# Minibinder variants against a YCII-related domain-containing protein

The target is a YCII-related domain-containing protein from Actinomycetes.

Target sequence: MEYVVFYATDPTTAARIPEIYPRHREYLDAFAAEGGLLGIGPFDDPASNGSMAVFSSRERAEQFIARDPFVLEGIAHPSDIREWDALNYR

Starting binder sequence: SKFKGLSKQELINVYVDLGFSAYQKVFGVSEEEIEETKKMFKKQLSKRNISEERFRKIAEEALKFLETGEITEEVEKALISFLASFAFN

Predicted complex (target, then binder):
């Protein structure tokens, strides 16, 4: 079972991304090094289509959202955590 | 186009430089204020398997803006998508 969060990009705060990005980058790299983040990235045209992240557990997804500088500063707005019963053909 | 024959890394550098040049003009920030973030963007994008088309429109709109000095809705939207592309990568 994988756990998926979709993010909406906030157009009213997006101009602050360069200011906040170093903190987000540091947080993301540290979080990923501890495991449980399976993938993260934007869709094409992320102003309209947003982005998503995939976690190995609900707990790890909750922990990520709780302290992500982009969530705390209102840059990205997370969805509910969705269970994804994925079969990987890679 | 102006970007023909460039390597992947050269295209990333061009796109990031043009996008931040447009950002600085639109929001009135100095190179010093964004220098760290710009270096981080280039480093992270070079590690990713991204489509060159994804950033081509941003680069073309930024160049048009820098040549004309006019801020349009198209430039602002492209700038937001440029910045948001870094939100989770």
């Amino acid at each position: 079972m994988e756990y998926v969060v979709f993010y909406a990009t906030d157009p009213t705060t997006a101009a602050r991304i360069p200011e906040i990005y170093p903190r987000h980058r540091e947080y993301l790299d540290a979080f990923a090094a501890e495991g449980g983040l399976l993938g993260i990235g934007p869709f094409d045209d992320p102003a309209s289509n947003g982005s998503m992240a995939v976690f190995s557990s609900r707990e790890r997804a909750e922990q990520f959202i709780a302290r992500d500088p982009f969530v705390l500063e209102g840059i990205a707005h997370p969805s509910d955590i969705r269970e994804w019963d994925a079969l990987n053909y890679r | 186009s102006k970007f023909k024959g460039l390597s992947k890394q050269e295209l990333i550098n061009v796109y990031v430089d043009l996008g931040f040049s447009a950002y600085q003009k639109v929001f009135g920030v100095s190179e010093e204020e964004i220098e760290e973030t710009k270096k981080m963007f280039k480093k992270q994008l070079s590690k990713r398997n991204i489509s060159e088309e994804r950033f081509r429109k941003i680069a073309e709109e930024a160049l048009k803006f820098l040549e004309t000095g006019e801020i349009t809705e198209e430039v602002e939207k492209a700038l937001i998508s440029f910045l948001a592309s870094f939100a989770f990568n």

All structures and binding changes here come from computed predictions of each variant's interface, not from measurements.

1. R54S shortens an arginine in binder helix 3 that only grazes target P42, F43 and D44. The sequence containing R54S is predicted to bind about as tightly as the starting design, which remains the template, the best design so far. S54 makes no lasting contact, and the arginine probably has little to lose in this pose.

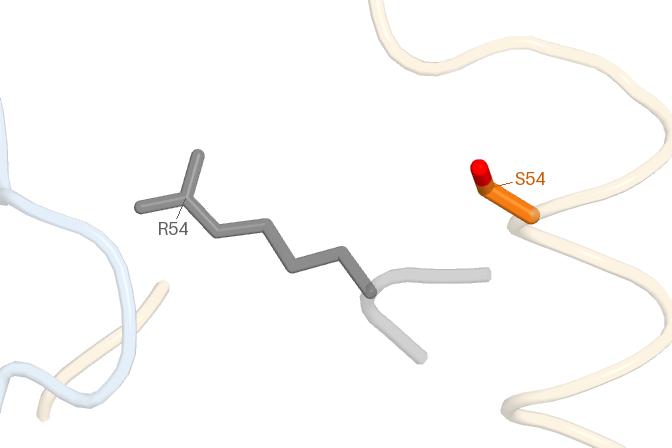
R54S, with the old binder laid onto the new pose, the old side chain gray and the new one orange; target residues, otherwise blue, are too distant to be drawn. Dashes in these pictures mark polar contacts in a single prediction; the discussion ignores those that don't recur across predictions.

2. I34V changes a helix 2 residue that brushes target P18, and A87E replaces a helix 4 alanine that touches target F70 and hydrogen-bonds through its backbone to target H24. This mutant is expected to gain affinity and becomes the template. V34 makes no steady contact, while E87 hydrogen-bonds to target T9 and lies against T9, I17 and I75. Binder R54 also settles against target D45. The longer reach of glutamate may help, but the two substitutions are not tested separately.

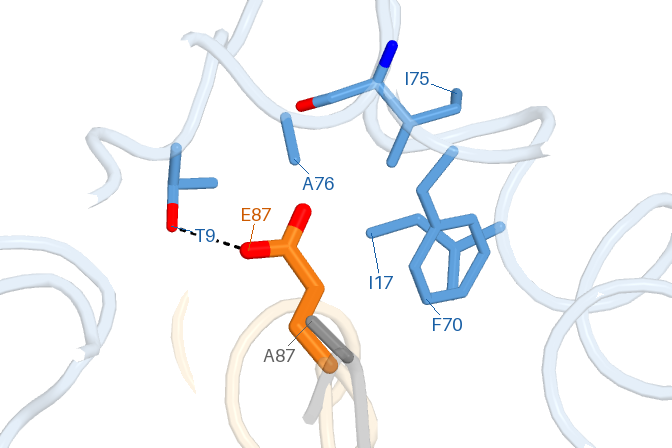
A87E with target T9, I17, F70, I75 and A76.

3. F88L removes a helix 4 ring nestled among target residues including Y7, H24, I40, F64 and F70. In this mutant, modelled recognition of the target is intact, and the template is unchanged. L88 touches target Y7, I40, S51 and M52, with a backbone hydrogen bond to G41. A smaller hydrophobic side chain seems sufficient for this pocket.

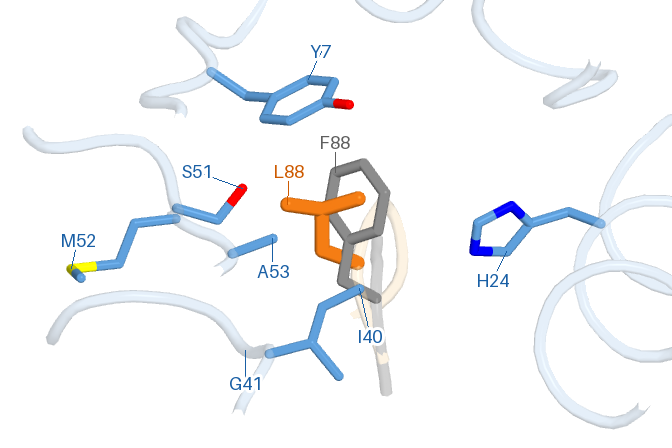
F88L with target Y7, H24, I40, G41, S51 and M52.

4. R48L alters a loop residue that skims target I40, G41 and P42. N89Y replaces the binder's last residue, which rests on target P42 and hydrogen-bonds through its backbone to Y21 and R25. With both substitutions, affinity is predicted to decrease, so neither is kept. L48 has no stable contact, and Y89 keeps the asparagine's partners. Binder R54 loses a salt bridge to target D44, so the cost may be indirect.

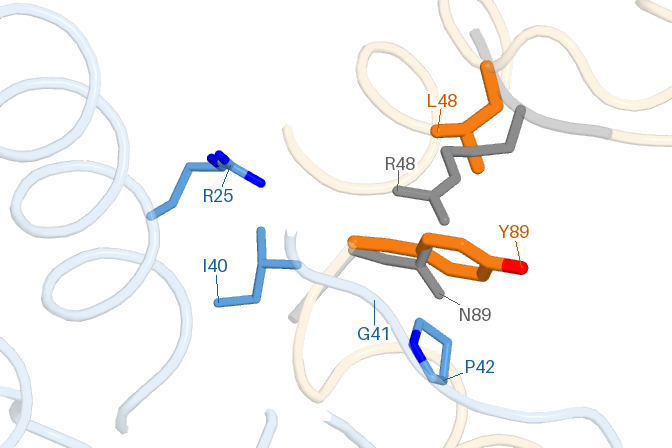
N89Y and R48L with target R25, I40, G41 and P42.

5. I80Y enlarges a helix 4 residue that barely reaches target P11, A14 and A47. Introduced into this binder, I80Y is a predicted improvement for binding and joins the template. Y80 packs against all of these and against target T9. The ring probably fills space that isoleucine leaves open.

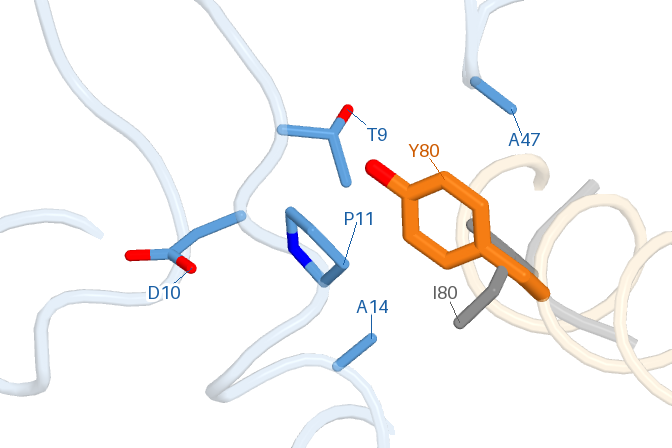
I80Y with target T9, D10, P11, A14 and A47.

6. R54N replaces the arginine that pairs with target D44 and leans on D45, while A84D puts an acid where helix 4 meets target P46 and A47. The mutant is expected to lose a great deal of affinity and is dropped. N54 loses touch with the target. D84 reaches target T9, which binder Y80 and E87 no longer contact. Burying a carboxylate and losing the salt bridge may both contribute.

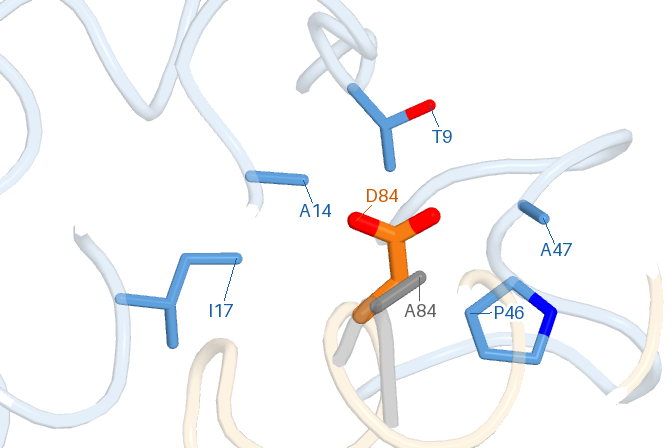
A84D with target T9, A14, I17, P46 and A47.

7. T37A and M40Q both lie in helix 2. Binder T37 hydrogen-bonds to the backbone of target P18 and touches P18 and Y21, while binder M40 covers target Y21, P22 and R25. In this mutant, predicted recognition is poorer, and the template stands. A37 touches target P18 and P22 without the hydrogen bond, and Q40 keeps methionine's neighbours. The missing hydroxyl or the more polar cover over the target's rings could be responsible.

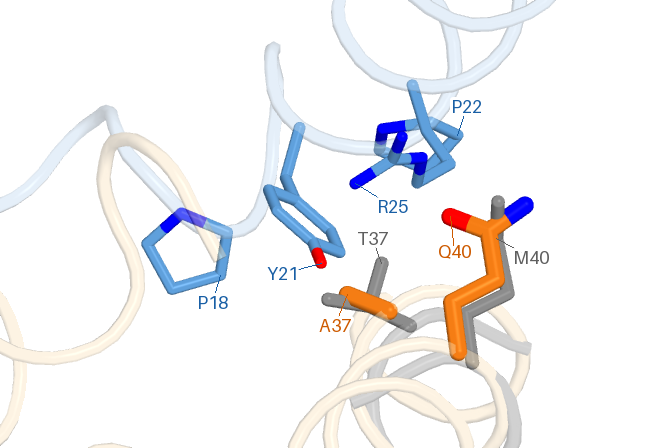
M40Q and T37A with target P18, Y21, P22 and R25.

8. R54S removes the arginine paired with target D44, and E87A removes the glutamate that hydrogen-bonds to target T9 and touches F70, I75 and A76. The sequence containing both is computed to bind with about unchanged tightness and is not adopted. S54 makes no steady contact and A87 only faint ones, but binder Y80 now hydrogen-bonds to target T9, which may offset the losses.

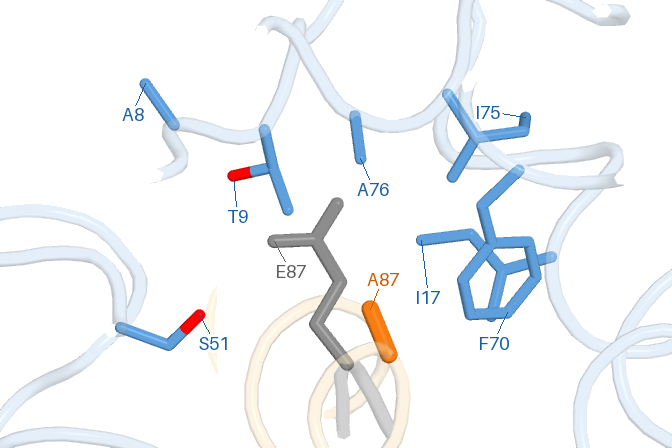
E87A with target T9, I17, F70, I75 and A76.

9. F27I changes a helix 1 ring resting on target A15, and N89E changes the terminal asparagine held by target Y21, R25 and P42. With this pair, affinity is expected to fall, and the template stays. I27 scarcely reaches target A15, while E89 loses the backbone hydrogen bonds and only brushes target H24. Loosening at either site could explain the decline.

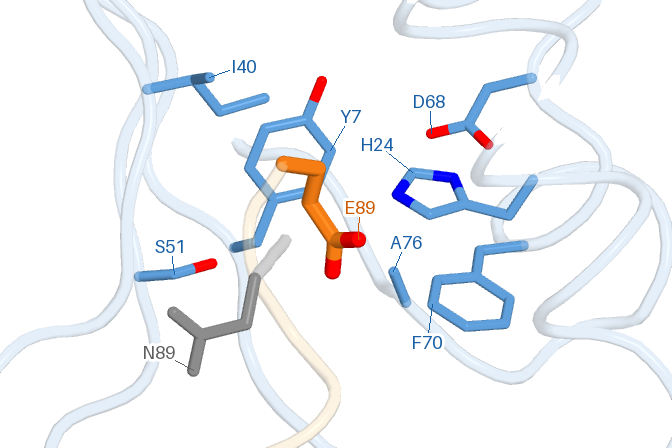
N89E, with the old binder laid onto the new pose, and target Y7, H24, I40, D68 and F70.

10. L83K puts a charge in helix 4 where leucine lies against target A14 and P18. This substitution is a large predicted setback for binding and is discarded. K83 touches target A14 and I17 but leaves P18, and binder R54 loses its salt bridge to target D44. This nonpolar patch probably favors leucine's shape and offers nothing to balance the charge.

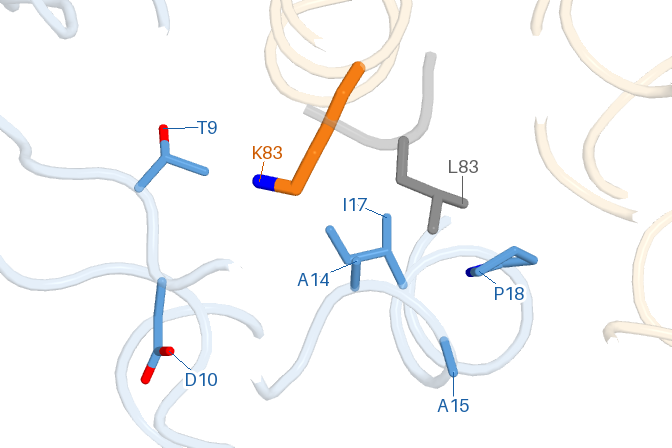
L83K with target A14, A15, I17 and P18.

11. L83M replaces the same leucine on target A14 and P18, and N89D replaces the asparagine bonded to target Y21 and R25. The sequence containing them is predicted to bind far more loosely and is set aside. M83 trades target A14 for I17. D89 forms a salt bridge with target R25 but loses Y21 and P42. Binder Y23 switches its hydrogen bond from target A15 to A14, and binder R54 lets go of target D44, suggesting that the wider interface slips.

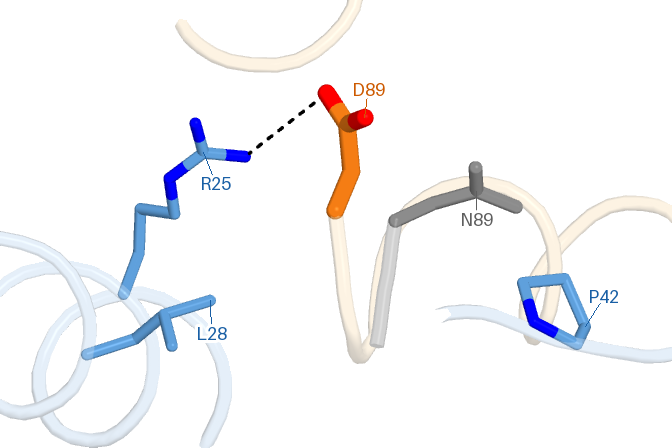
N89D with target R25, L28 and P42.

12. Q44E gives a negative charge to a helix 2 residue that hydrogen-bonds to target R25. The mutant is expected to keep roughly the affinity of the template, which is retained. E44 forms a salt bridge with target R25 but also sits near target D29, so attraction and repulsion may cancel.

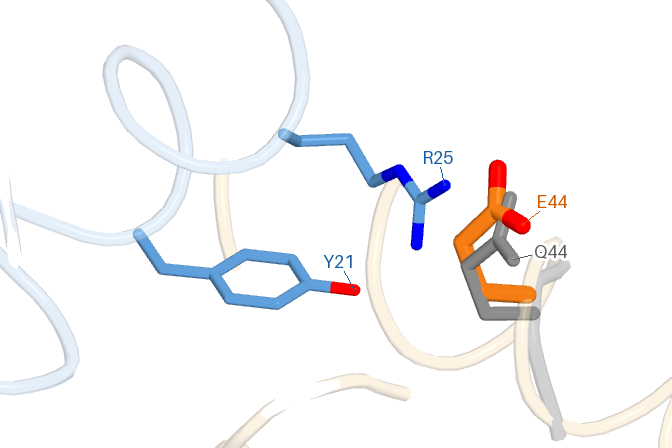
Q44E with target Y21 and R25.

13. F27H swaps the ring on target A15, and A84I enlarges the alanine on target P46 and A47. Modelled recognition is about the same in this mutant, and the template does not change. H27 still touches target A15. I84 adds target T9, which gains a hydrogen bond from binder Y80 and loses one from binder E87. These exchanges appear to balance out.

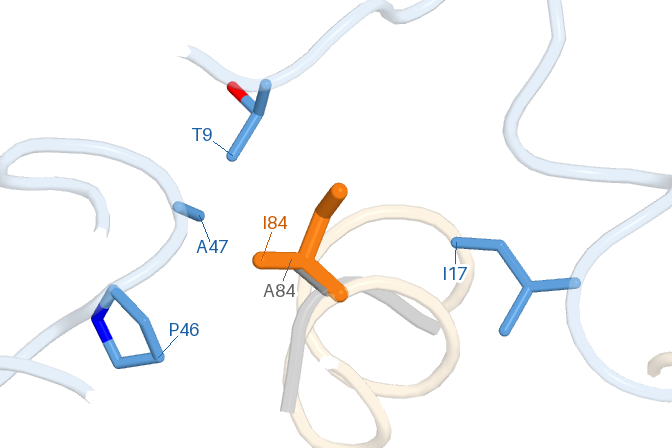
A84I with target T9, I17, P46 and A47.

14. F41L shrinks a helix 2 residue lying on target Y21, and Y80A removes the ring spanning target T9, P11, A14 and A47. When both are made, predicted affinity decreases, so neither carries forward. L41 only grazes target Y21, and A80 only grazes target A47. Lost aromatic packing is the likely cause, consistent with the result for I80Y alone.

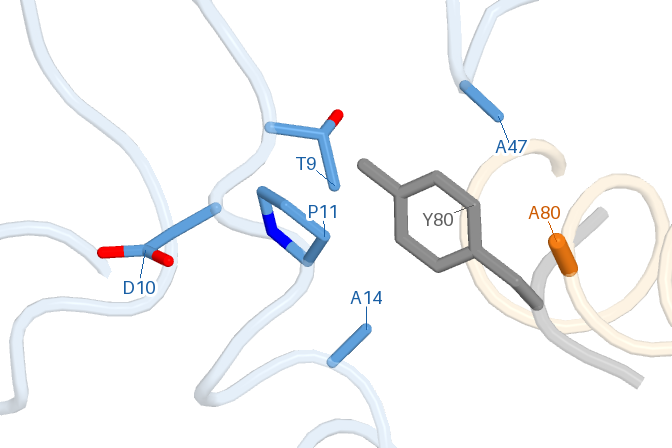
Y80A with target T9, D10, P11, A14 and A47.

15. Y23M replaces a helix 1 tyrosine that sits on target A15 and P18 and hydrogen-bonds to the A15 backbone. Introduced into the template, Y23M is a computed setback for binding and is not kept. M23 finds no steady partner, which suggests that the ring and its hydroxyl help hold helix 1 to the target.

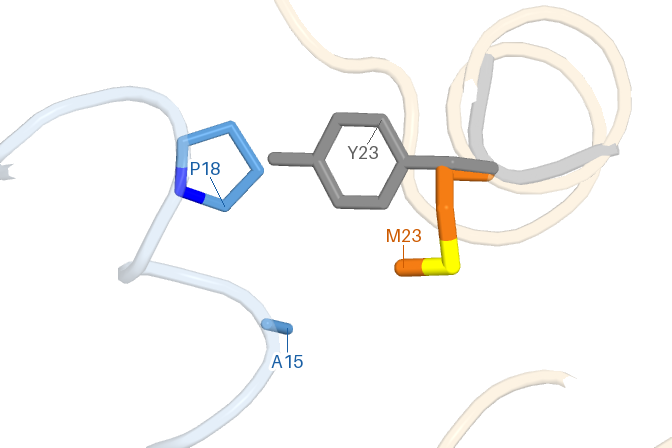
Y23M with target A15 and P18.

16. F86M changes a helix 4 ring on target I17 and Y21, and E87A removes the glutamate contacting target T9, F70, I75 and A76. The sequence containing both is predicted to bind more tightly and becomes the template. M86 touches target I17, P18 and Y21, and A87 rests on target I17. Binder Y80 hydrogen-bonds to target T9, and binder F88 moves toward target A8 and T9. Flexible methionine may fit this surface better, although neither substitution is tested alone.

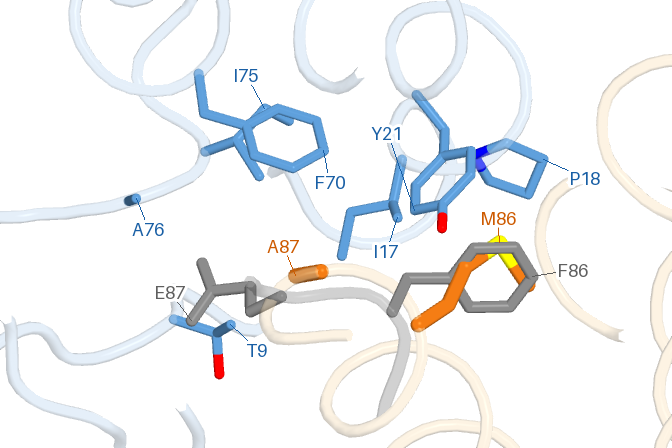
E87A and F86M with target T9, I17, P18, Y21 and F70.

17. A84L enlarges the alanine on target A47, and N89Q lengthens the asparagine held by target Y21, R25 and P42. The mutant is expected to lose much of its affinity, so the template stands. L84 adds target T9 and P46, but Q89 loses the backbone hydrogen bonds, and binder R54 loses its salt bridges to target D44 and D45. Since isoleucine is tolerated at binder position 84, bulk alone seems an incomplete explanation; leucine's shape or the loosened terminus may matter.

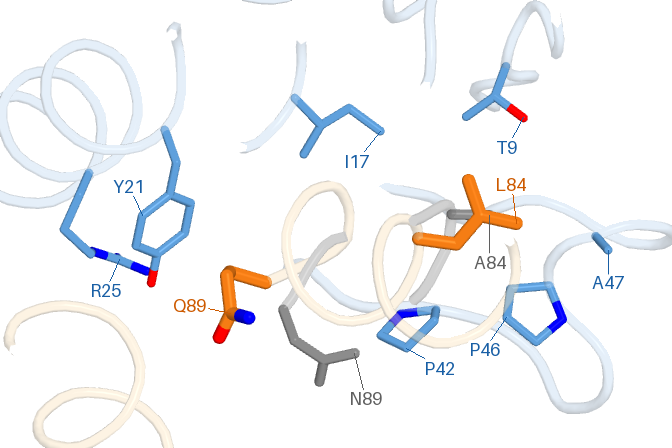
A84L and N89Q with target T9, Y21, R25, P42, P46 and A47.

18. M86W puts a large ring where methionine meets target I17, P18 and Y21, and N89M replaces the asparagine resting on target P42. In this mutant, predicted recognition is poorer, and neither substitution is kept. W86 makes only glancing contacts. M89 keeps the backbone bonds to target Y21 and R25 but leaves P42. Tryptophan may be too bulky to settle here, though the terminal change could also contribute.

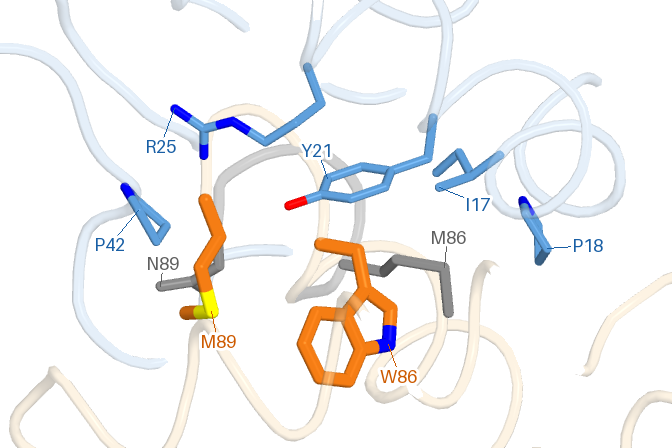
N89M and M86W with target I17, P18, Y21, R25 and P42.

The best design is mutant 16, predicted to bind far better than the start. It carries I34V, I80Y and F86M, with position 87 back at its original alanine.

Final binder sequence: SKFKGLSKQELINVYVDLGFSAYQKVFGVSEEEVEETKKMFKKQLSKRNISEERFRKIAEEALKFLETGEITEEVEKALYSFLASMAFN

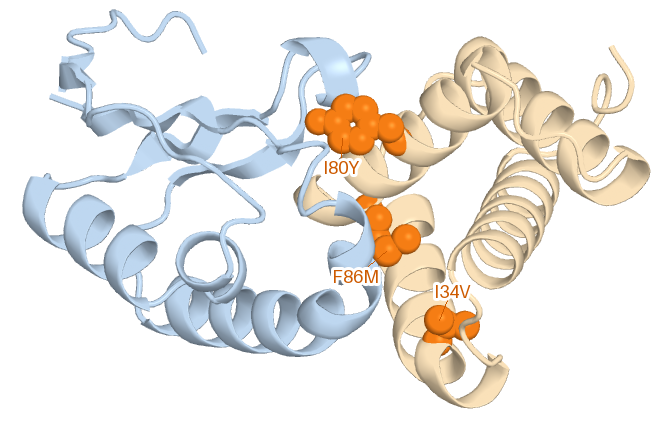
The final complex, with the target pale blue, the binder pale orange and the side chains that differ from the start as orange spheres.

The predictions favor a binder that covers the target's helical surface from A14 to P22 with well-fitted, mostly nonpolar side chains. Single substitutions give the clearest support: tyrosine at binder position 80 to span target T9, P11, A14 and A47, leucine at 83 against target A14 and P18, and tyrosine at 23 to hydrogen-bond to the backbone of target A15.

Paired substitutions suggest, less firmly, keeping binder T37 for its hydrogen bond and methionines at 40 and 86 around target Y21. They also favor binder N89, whose backbone bonds to target Y21 and R25, since every mutant that replaces it fares worse. Binder R54 complements target D44 and D45, though it can be lost without a net penalty in some settings. Binder position 88 accepts phenylalanine or leucine, and position 44 glutamine or glutamate.

The predictions argue most directly against lysine at binder position 83 and against giving up Y23. With less certainty, they also disfavor aspartate or leucine at 84, tryptophan at 86, and trimming the aromatic side chains at 41 and 80 together.